User: How can a small protein hold on to an exposed strand edge, where backbone groups need hydrogen bonds and greasy side chains lie among charged ones? My target is a Tat pathway signal protein, and the binder is a 63-residue minibinder.

Target: MNRRALLAAPLALAATPALASGGGGGSSTSTFFRYPTVTANTFTSDGRRGVMTVETGVDIADPALLLRAQQSAPRVRAVFNILVQREAATLLPGQPPNVDRLSRQFQSAMNIILRQRGARLLIGTVMVV

Starting binder: MILIVNVGGKRFVLMAKSEEGKRLVREIDSIVRSIPLHEIKMSKKIREALEKLLREAIRILAQ

Modelled complex:
Amino acid sequence: MNRRALLAAPLALAATPALASGGGGGSSTSTFFRYPTVTANTFTSDGRRGVMTVETGVDIADPALLLRAQQSAPRVRAVFNILVQREAATLLPGQPPNVDRLSRQFQSAMNIILRQRGARLLIGTVMVV
Amino acid sequence: MILIVNVGGKRFVLMAKSEEGKRLVREIDSIVRSIPLHEIKMSKKIREALEKLLREAIRILAQ
Repeated sequence: MNRRALLAAPLALAATPALASGGGGGSSTSTFFRYPTVTANTFTSDGRRGVMTVETGVDIADPALLLRAQQSAPRVRAVFNILVQREAATLLPGQPPNVDRLSRQFQSAMNIILRQRGARLLIGTVMVV
Repeated sequence: MILIVNVGGKRFVLMAKSEEGKRLVREIDSIVRSIPLHEIKMSKKIREALEKLLREAIRILAQ
């Protein structure tokens, strides 16, 4: 009973995990693929360490392109790591990262890796600790 | 600590300085990350619940 006020919203979200636990519509209902979370260290001007994390995925209508995006995950991870490391290195203390710039850079990288357009890059959460 | 969450075409920014605020932000991050990203995109019910949660969290953090 210790965390009742904060748990009310998760209970409403928990009522929908039956859809997620079903996961069974995954390949047939999903045009989406989630990449592993990208993590980079931040260093403030005072030398303190921090961490930046970025969740990404793609939404792709063309099944063949979606498969290629999935198969390209190691290459995507390598490029996204570099981009996030660059963004993390430029942050000033208390400054939120430029999510719009990251989104554009990630989208361009996806188009280059896949050698075509048609993959919609999605950013989930971005956190700086 | 900064958490940025994109829901329903809106961007929510949670910022915390106190240890209590940081615990709230971490709990919100955990909740959001527990939901499949494509379901956030596809389900209006989930998006509305998340928006309500995020607005309440921002209100609490502003105290």

Reply: The binder lays its first strand along the target's I123 to V128 stretch, while two helices cover the adjoining sheet, out to the target's F32, D59 and R120. All structures and effects on binding here are computed, with nothing measured.

User: The first step is K41S, in the second helix. The lysine forms a salt bridge with target D59 but sits near target R120. What happens?

Reply: It is a predicted gain and becomes the running best. The binder shifts, and serine hydrogen-bonds to R120. Relief from the repulsion between two positive charges probably outweighs the lost salt bridge.

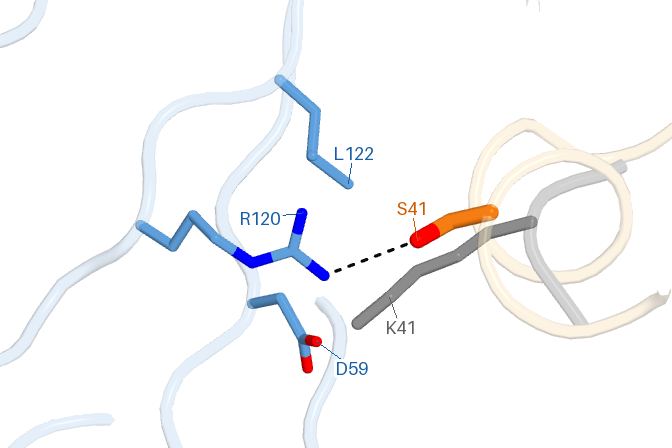
K41S, with the old side chain gray, the new one orange, and target D59, R120 and L122 blue. In every panel, a dashed line is a polar contact in that particular model; some don't hold up in repeat predictions, and the text doesn't count them.

User: Building on that, what about D29F in the first helix, where aspartate rests against target M127?

Reply: Predicted affinity holds level, so aspartate stays. The pose moves, and phenylalanine also meets M127, apparently gaining little from its extra nonpolar surface.

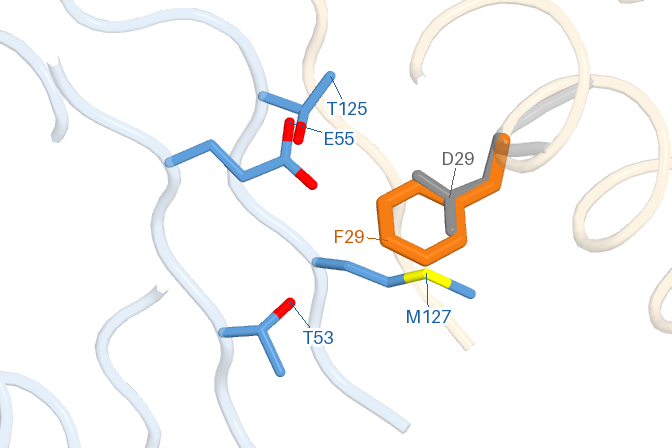
D29F beside target E55, T125 and M127.

User: In the same helix, V25 only grazes target M127. What does V25I do?

Reply: No real change is predicted, and the running best stands. Isoleucine hardly reaches M127 either, so the position seems too peripheral for one added carbon to matter.

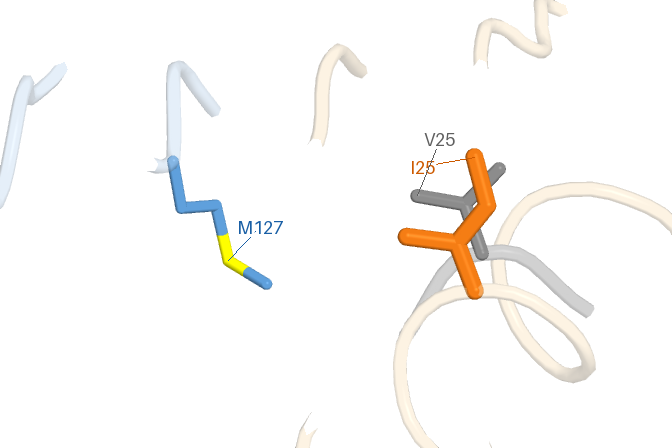
V25I near target M127.

User: On the first strand, I2 touches target G94 and P96 and pairs backbones with V128. How does I2V fare?

Reply: It is expected to reduce affinity and is dropped. Valine keeps P96 and the backbone bond but misses G94, suggesting that it is too short for this loop.

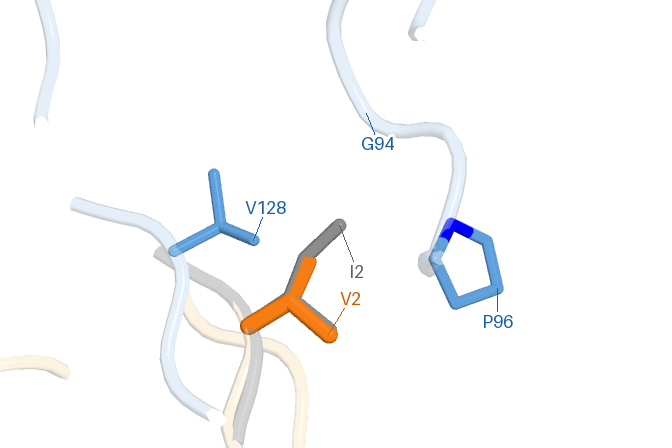
I2V with target G94, P96 and V128.

User: And N6E+R11Y? N6 hydrogen-bonds to the target backbone at I123 and G124. R11, on the second strand, touches target V99 and salt-bridges D100.

Reply: The prediction is about even, so neither is kept. In a shifted pose, glutamate merely brushes G124, while tyrosine lies against V99 and D100 without the salt bridge. The two effects may offset each other.

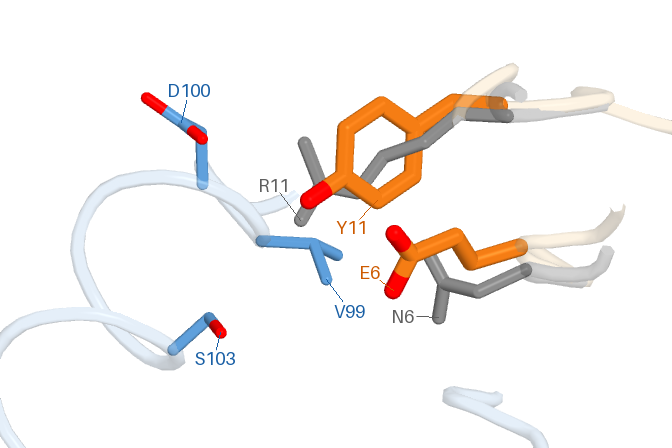
N6E+R11Y with target V99, D100 and S103.

User: What of I2F+D29I, where I2 meets the target's G94 and P96, and D29 its M127?

Reply: This is a predicted loss, and the pair is set aside. Both positions keep their partners, and phenylalanine adds target Q95, but binder L3 and V32 lose target T125. That looser fit may be the cost, though either mutation could cause it.

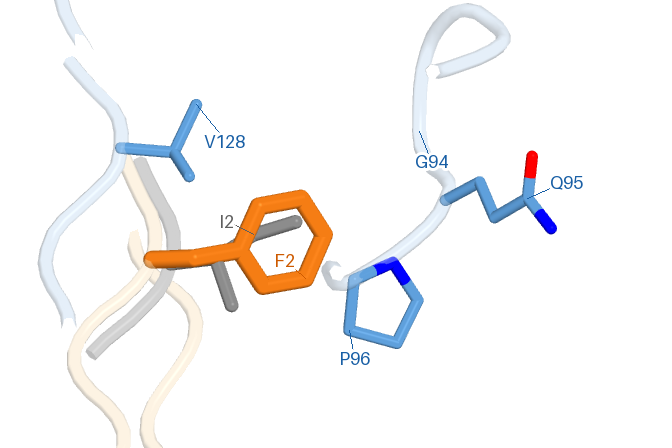
I2F with target G94, Q95 and P96.

User: Take M1T+I4W. M1 touches target V129, while I4 sits against target P97 and V99 and pairs backbones with V126.

Reply: Affinity is expected to fall, leaving the running best unchanged. Threonine retains V129. Tryptophan trades P97 for target I123 and V126, the binder shifts, and its N6 loses the bond to I123. The large ring may be hard to accommodate, but its effect is not isolated.

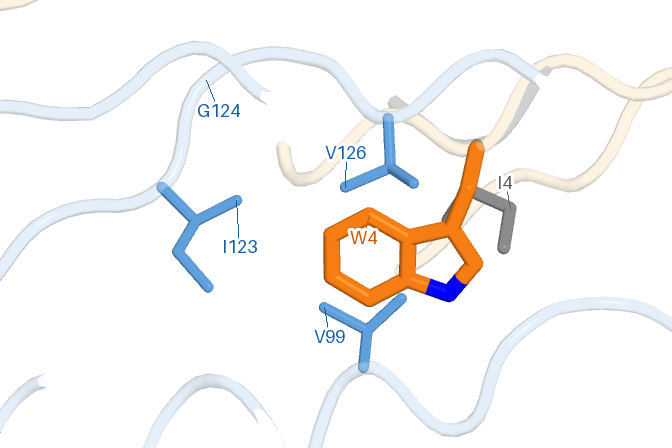
I4W among target V99, I123 and V126.

User: M42, in the second helix, has no consistent partner on the target. What comes of M42R?

Reply: It is expected to enhance affinity and joins K41S in the running best. Arginine hydrogen-bonds to target T31 and salt-bridges D59. It probably restores the charge pairing that binder K41 once supplied, without the repulsion from target R120.

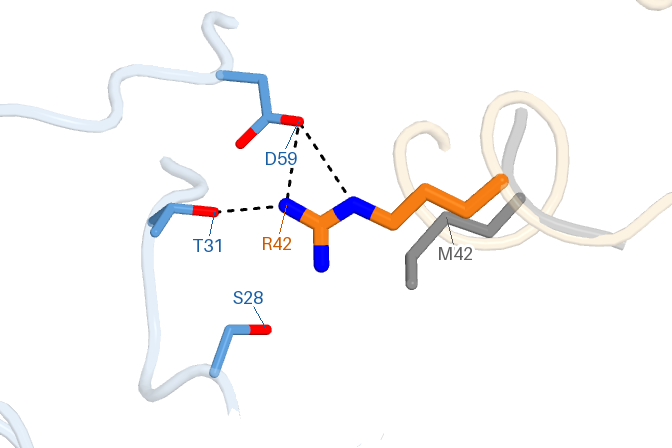
M42R with target T31 and D59.

User: How about I2N+I4W? These isoleucines cover the target's G94 and P96, and its P97 and V99, respectively.

Reply: A large predicted loss rules the pair out. Both backbone bonds survive, but asparagine loses the loop contacts, and tryptophan leaves V99 to lie among target P96, P97, V126 and V128. A polar group and a bulky one likely fit this nonpolar patch poorly together.

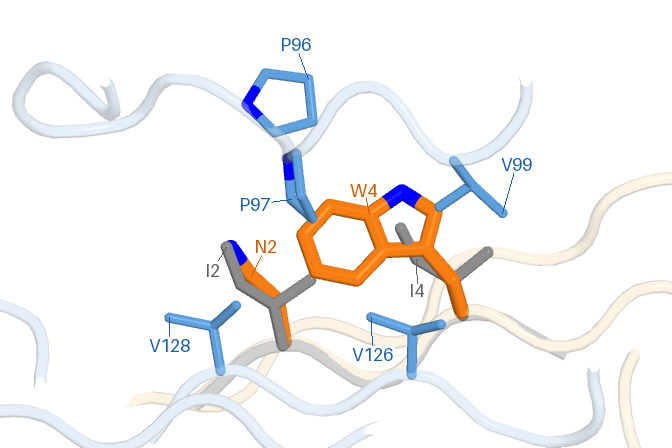
I2N+I4W with target P96, P97, V99, V126 and V128.

User: And I2S alone, replacing that same contact with target G94 and P96?

Reply: Predicted affinity drops, so isoleucine remains. The pose shifts, serine holds only the backbone bond to target V128, and binder M15 also leaves P96. As with valine, a smaller side chain seems to leave the loop poorly covered.

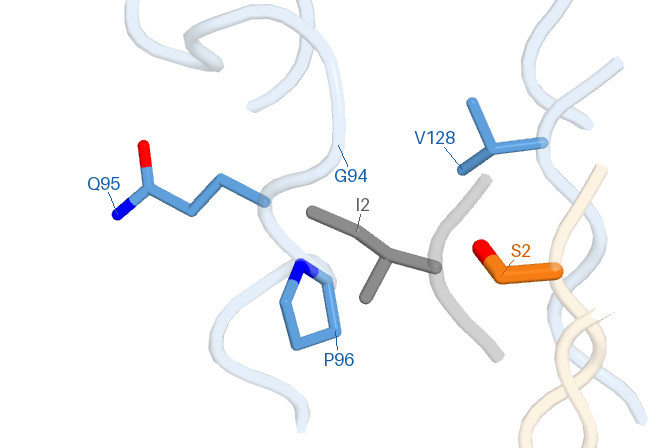
I2S near target G94, P96 and V128.

User: Consider I4F+R33H. I4 contacts target P97 and V99, and R33, in the first helix, salt-bridges target E55.

Reply: The predicted loss is large, and neither is carried forward. The binder cannot be placed reliably on the target, so there are no new contacts to explain the result.

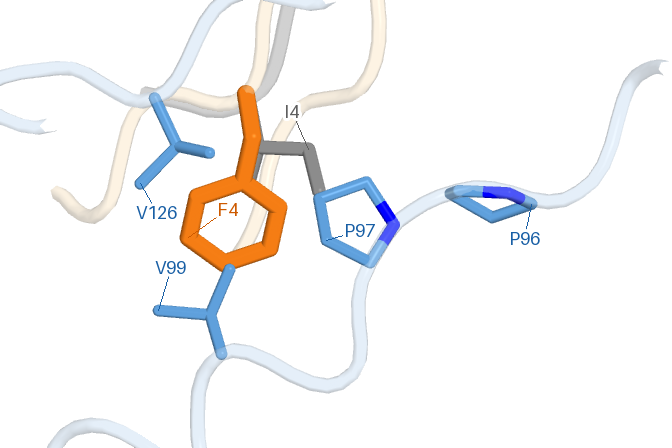
I4F with target P96, P97, V99 and V126.

User: What about D29H+L37M? D29 now hydrogen-bonds to target T125 and touches M127. L37, in the second helix, nestles among target F32, T56, L122, I123 and G124.

Reply: Together they give a predicted gain and enter the running best. Histidine keeps aspartate's contacts and also leans on T125. Methionine gives up I123 but reaches target R34 and E55, while binder N6 gains bonds to the backbone of I123 and G124. Fuller coverage of the sheet may explain it, though neither mutation can claim sole credit.

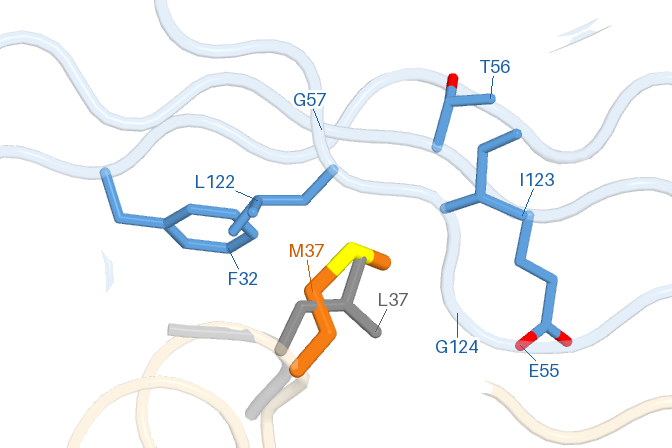
L37M among target F32, E55, T56, L122 and G124.

User: How does I2H+R42E do? I2 lies on the target's G94 and P96, and R42 engages its T31 and D59.

Reply: It is expected to reduce affinity sharply and is discarded. Histidine keeps both loop contacts and adds a hydrogen bond to G94. Glutamate loses arginine's interactions and puts negative charge beside D59, which is the likelier cause, although histidine may contribute.

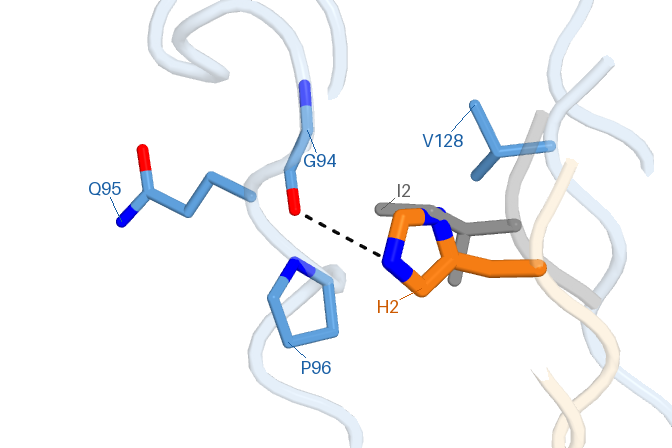
I2H beside target G94, P96 and V128.

User: And N6H+V25E? N6 bonds to the backbone of target I123 and G124, whereas V25 scarcely meets target M127.

Reply: The result is a steep predicted loss, so the running best stands. Histidine touches target V99 in place of those bonds, and binder R11 loses V99 and its salt bridge to D100. Glutamate finds no lasting partner. Disrupted strand pairing is a plausible cause, but V25E may share the blame.

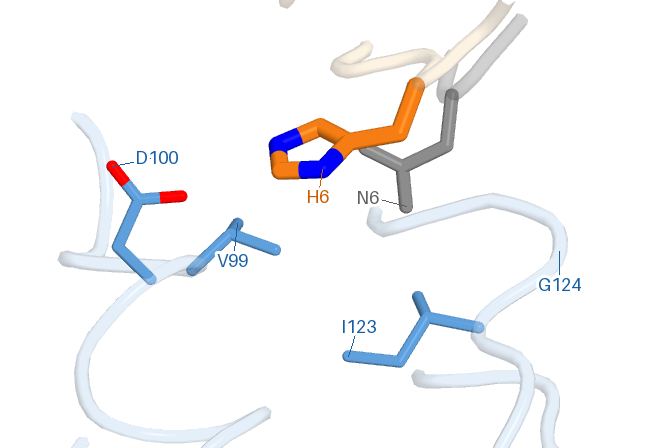
N6H with target V99, D100, I123 and G124.

User: What follows from R11F+H38I? R11 touches target V99 and pairs with D100, and H38, in the second helix, rests on target F32.

Reply: This step is expected to enhance affinity, and both mutations are kept. Phenylalanine gives up the salt bridge and covers target V99 and I123, while isoleucine touches F32 and D59. Burying more nonpolar surface probably helps, though the two contributions cannot be separated.

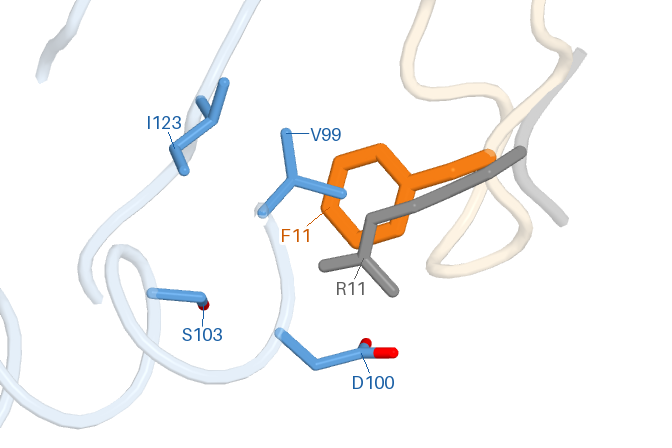
R11F with target V99, D100 and I123.

User: How about H29Y+S41E? H29 hydrogen-bonds to target T125 and touches M127, and S41 hydrogen-bonds to target R120.

Reply: Predicted affinity is much the same, so neither is adopted. Tyrosine contacts T125 and M127 without the hydrogen bond. Glutamate salt-bridges R120 and touches target L122, perhaps compensating.

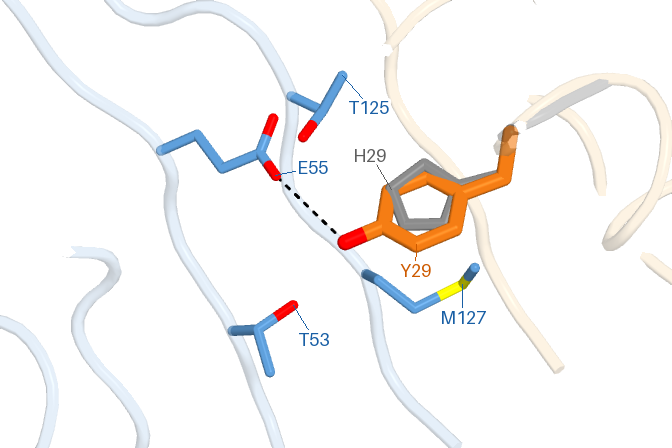
H29Y beside target E55, T125 and M127.

User: And I38D+S41E, where I38 touches the target's F32 and D59, and S41 bonds to its R120?

Reply: The prediction is again a tie, and the running best stays. Glutamate pairs with R120 as before, while aspartate keeps only F32. The new salt bridge may balance the lost packing.

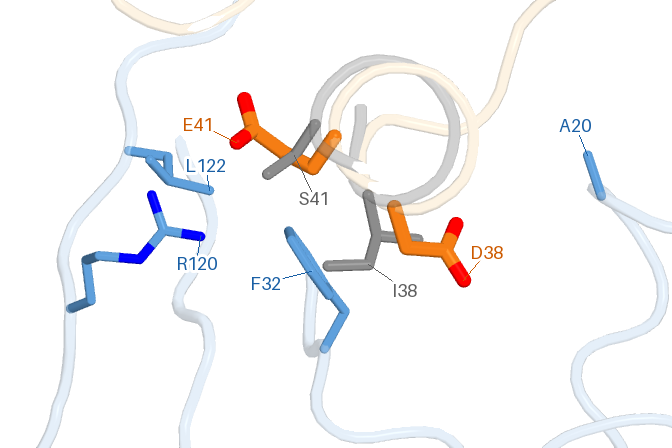
I38D+S41E with target F32, R120 and L122.

User: What does I2L+L3K do? I2 meets target G94 and P96, and its neighbour L3 lies against target T125.

Reply: It brings a large predicted loss and is not kept. Leucine touches target P96 and V128 but misses G94, and lysine moves to target M127. Binder N6 loses its backbone bond to G124, and binder F11 leaves I123. The altered shape and added charge may together unsettle the strand.

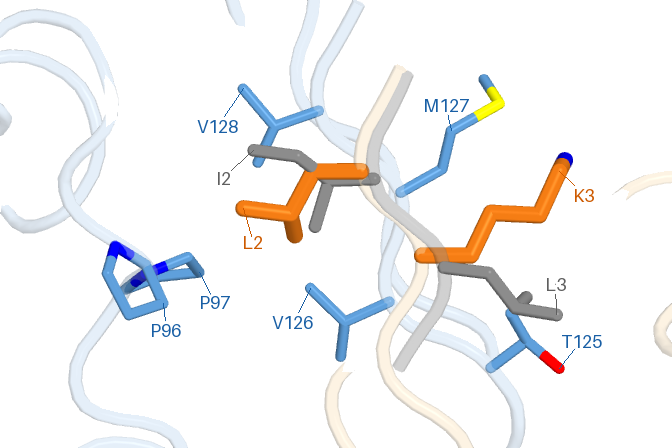
I2L+L3K with target P96, T125, M127 and V128.

User: Which design is best overall?

Reply: The one carrying R11F+D29H+L37M+H38I+K41S+M42R. It shows a large predicted gain over the start, with a confidently modelled interface.

Its sequence: MILIVNVGGKFFVLMAKSEEGKRLVREIHSIVRSIPMIEISRSKKIREALEKLLREAIRILAQ

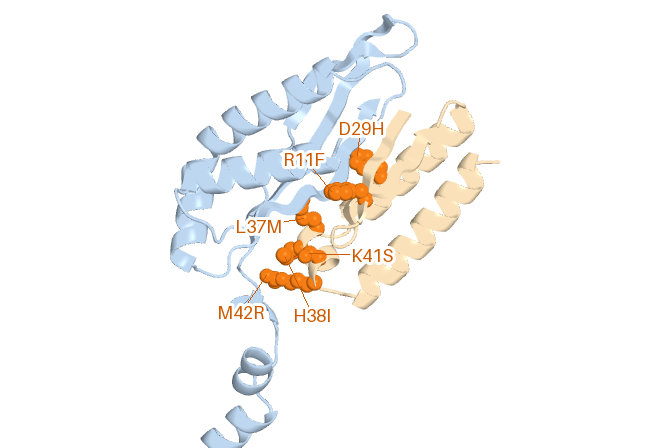
The whole complex, with the target pale blue, the binder pale orange and the side chains changed from the start as orange spheres.

User: So what does this target want from a binder?

Reply: The predictions favor a strand whose I2, I4 and N6 pair with the backbone of target V128, V126 and G124. Isoleucine suits binder position 2, where it reaches both G94 and P96 of the target. The case for keeping L3, I4 and N6 is less direct, since they change only in pairs.

On the second helix, they favor serine at 41, facing target R120, and arginine at 42, facing target D59. Paired mutations also support histidine at 29 with methionine at 37 across the sheet, and phenylalanine at 11 with isoleucine at 38, covering the target's V99, I123 and F32.

They argue against smaller side chains at binder position 2 and lysine beside target R120. With less certainty about the individual cause, they also discourage aromatic bulk at position 4, charge at position 3, and an acid at 42 facing target D59.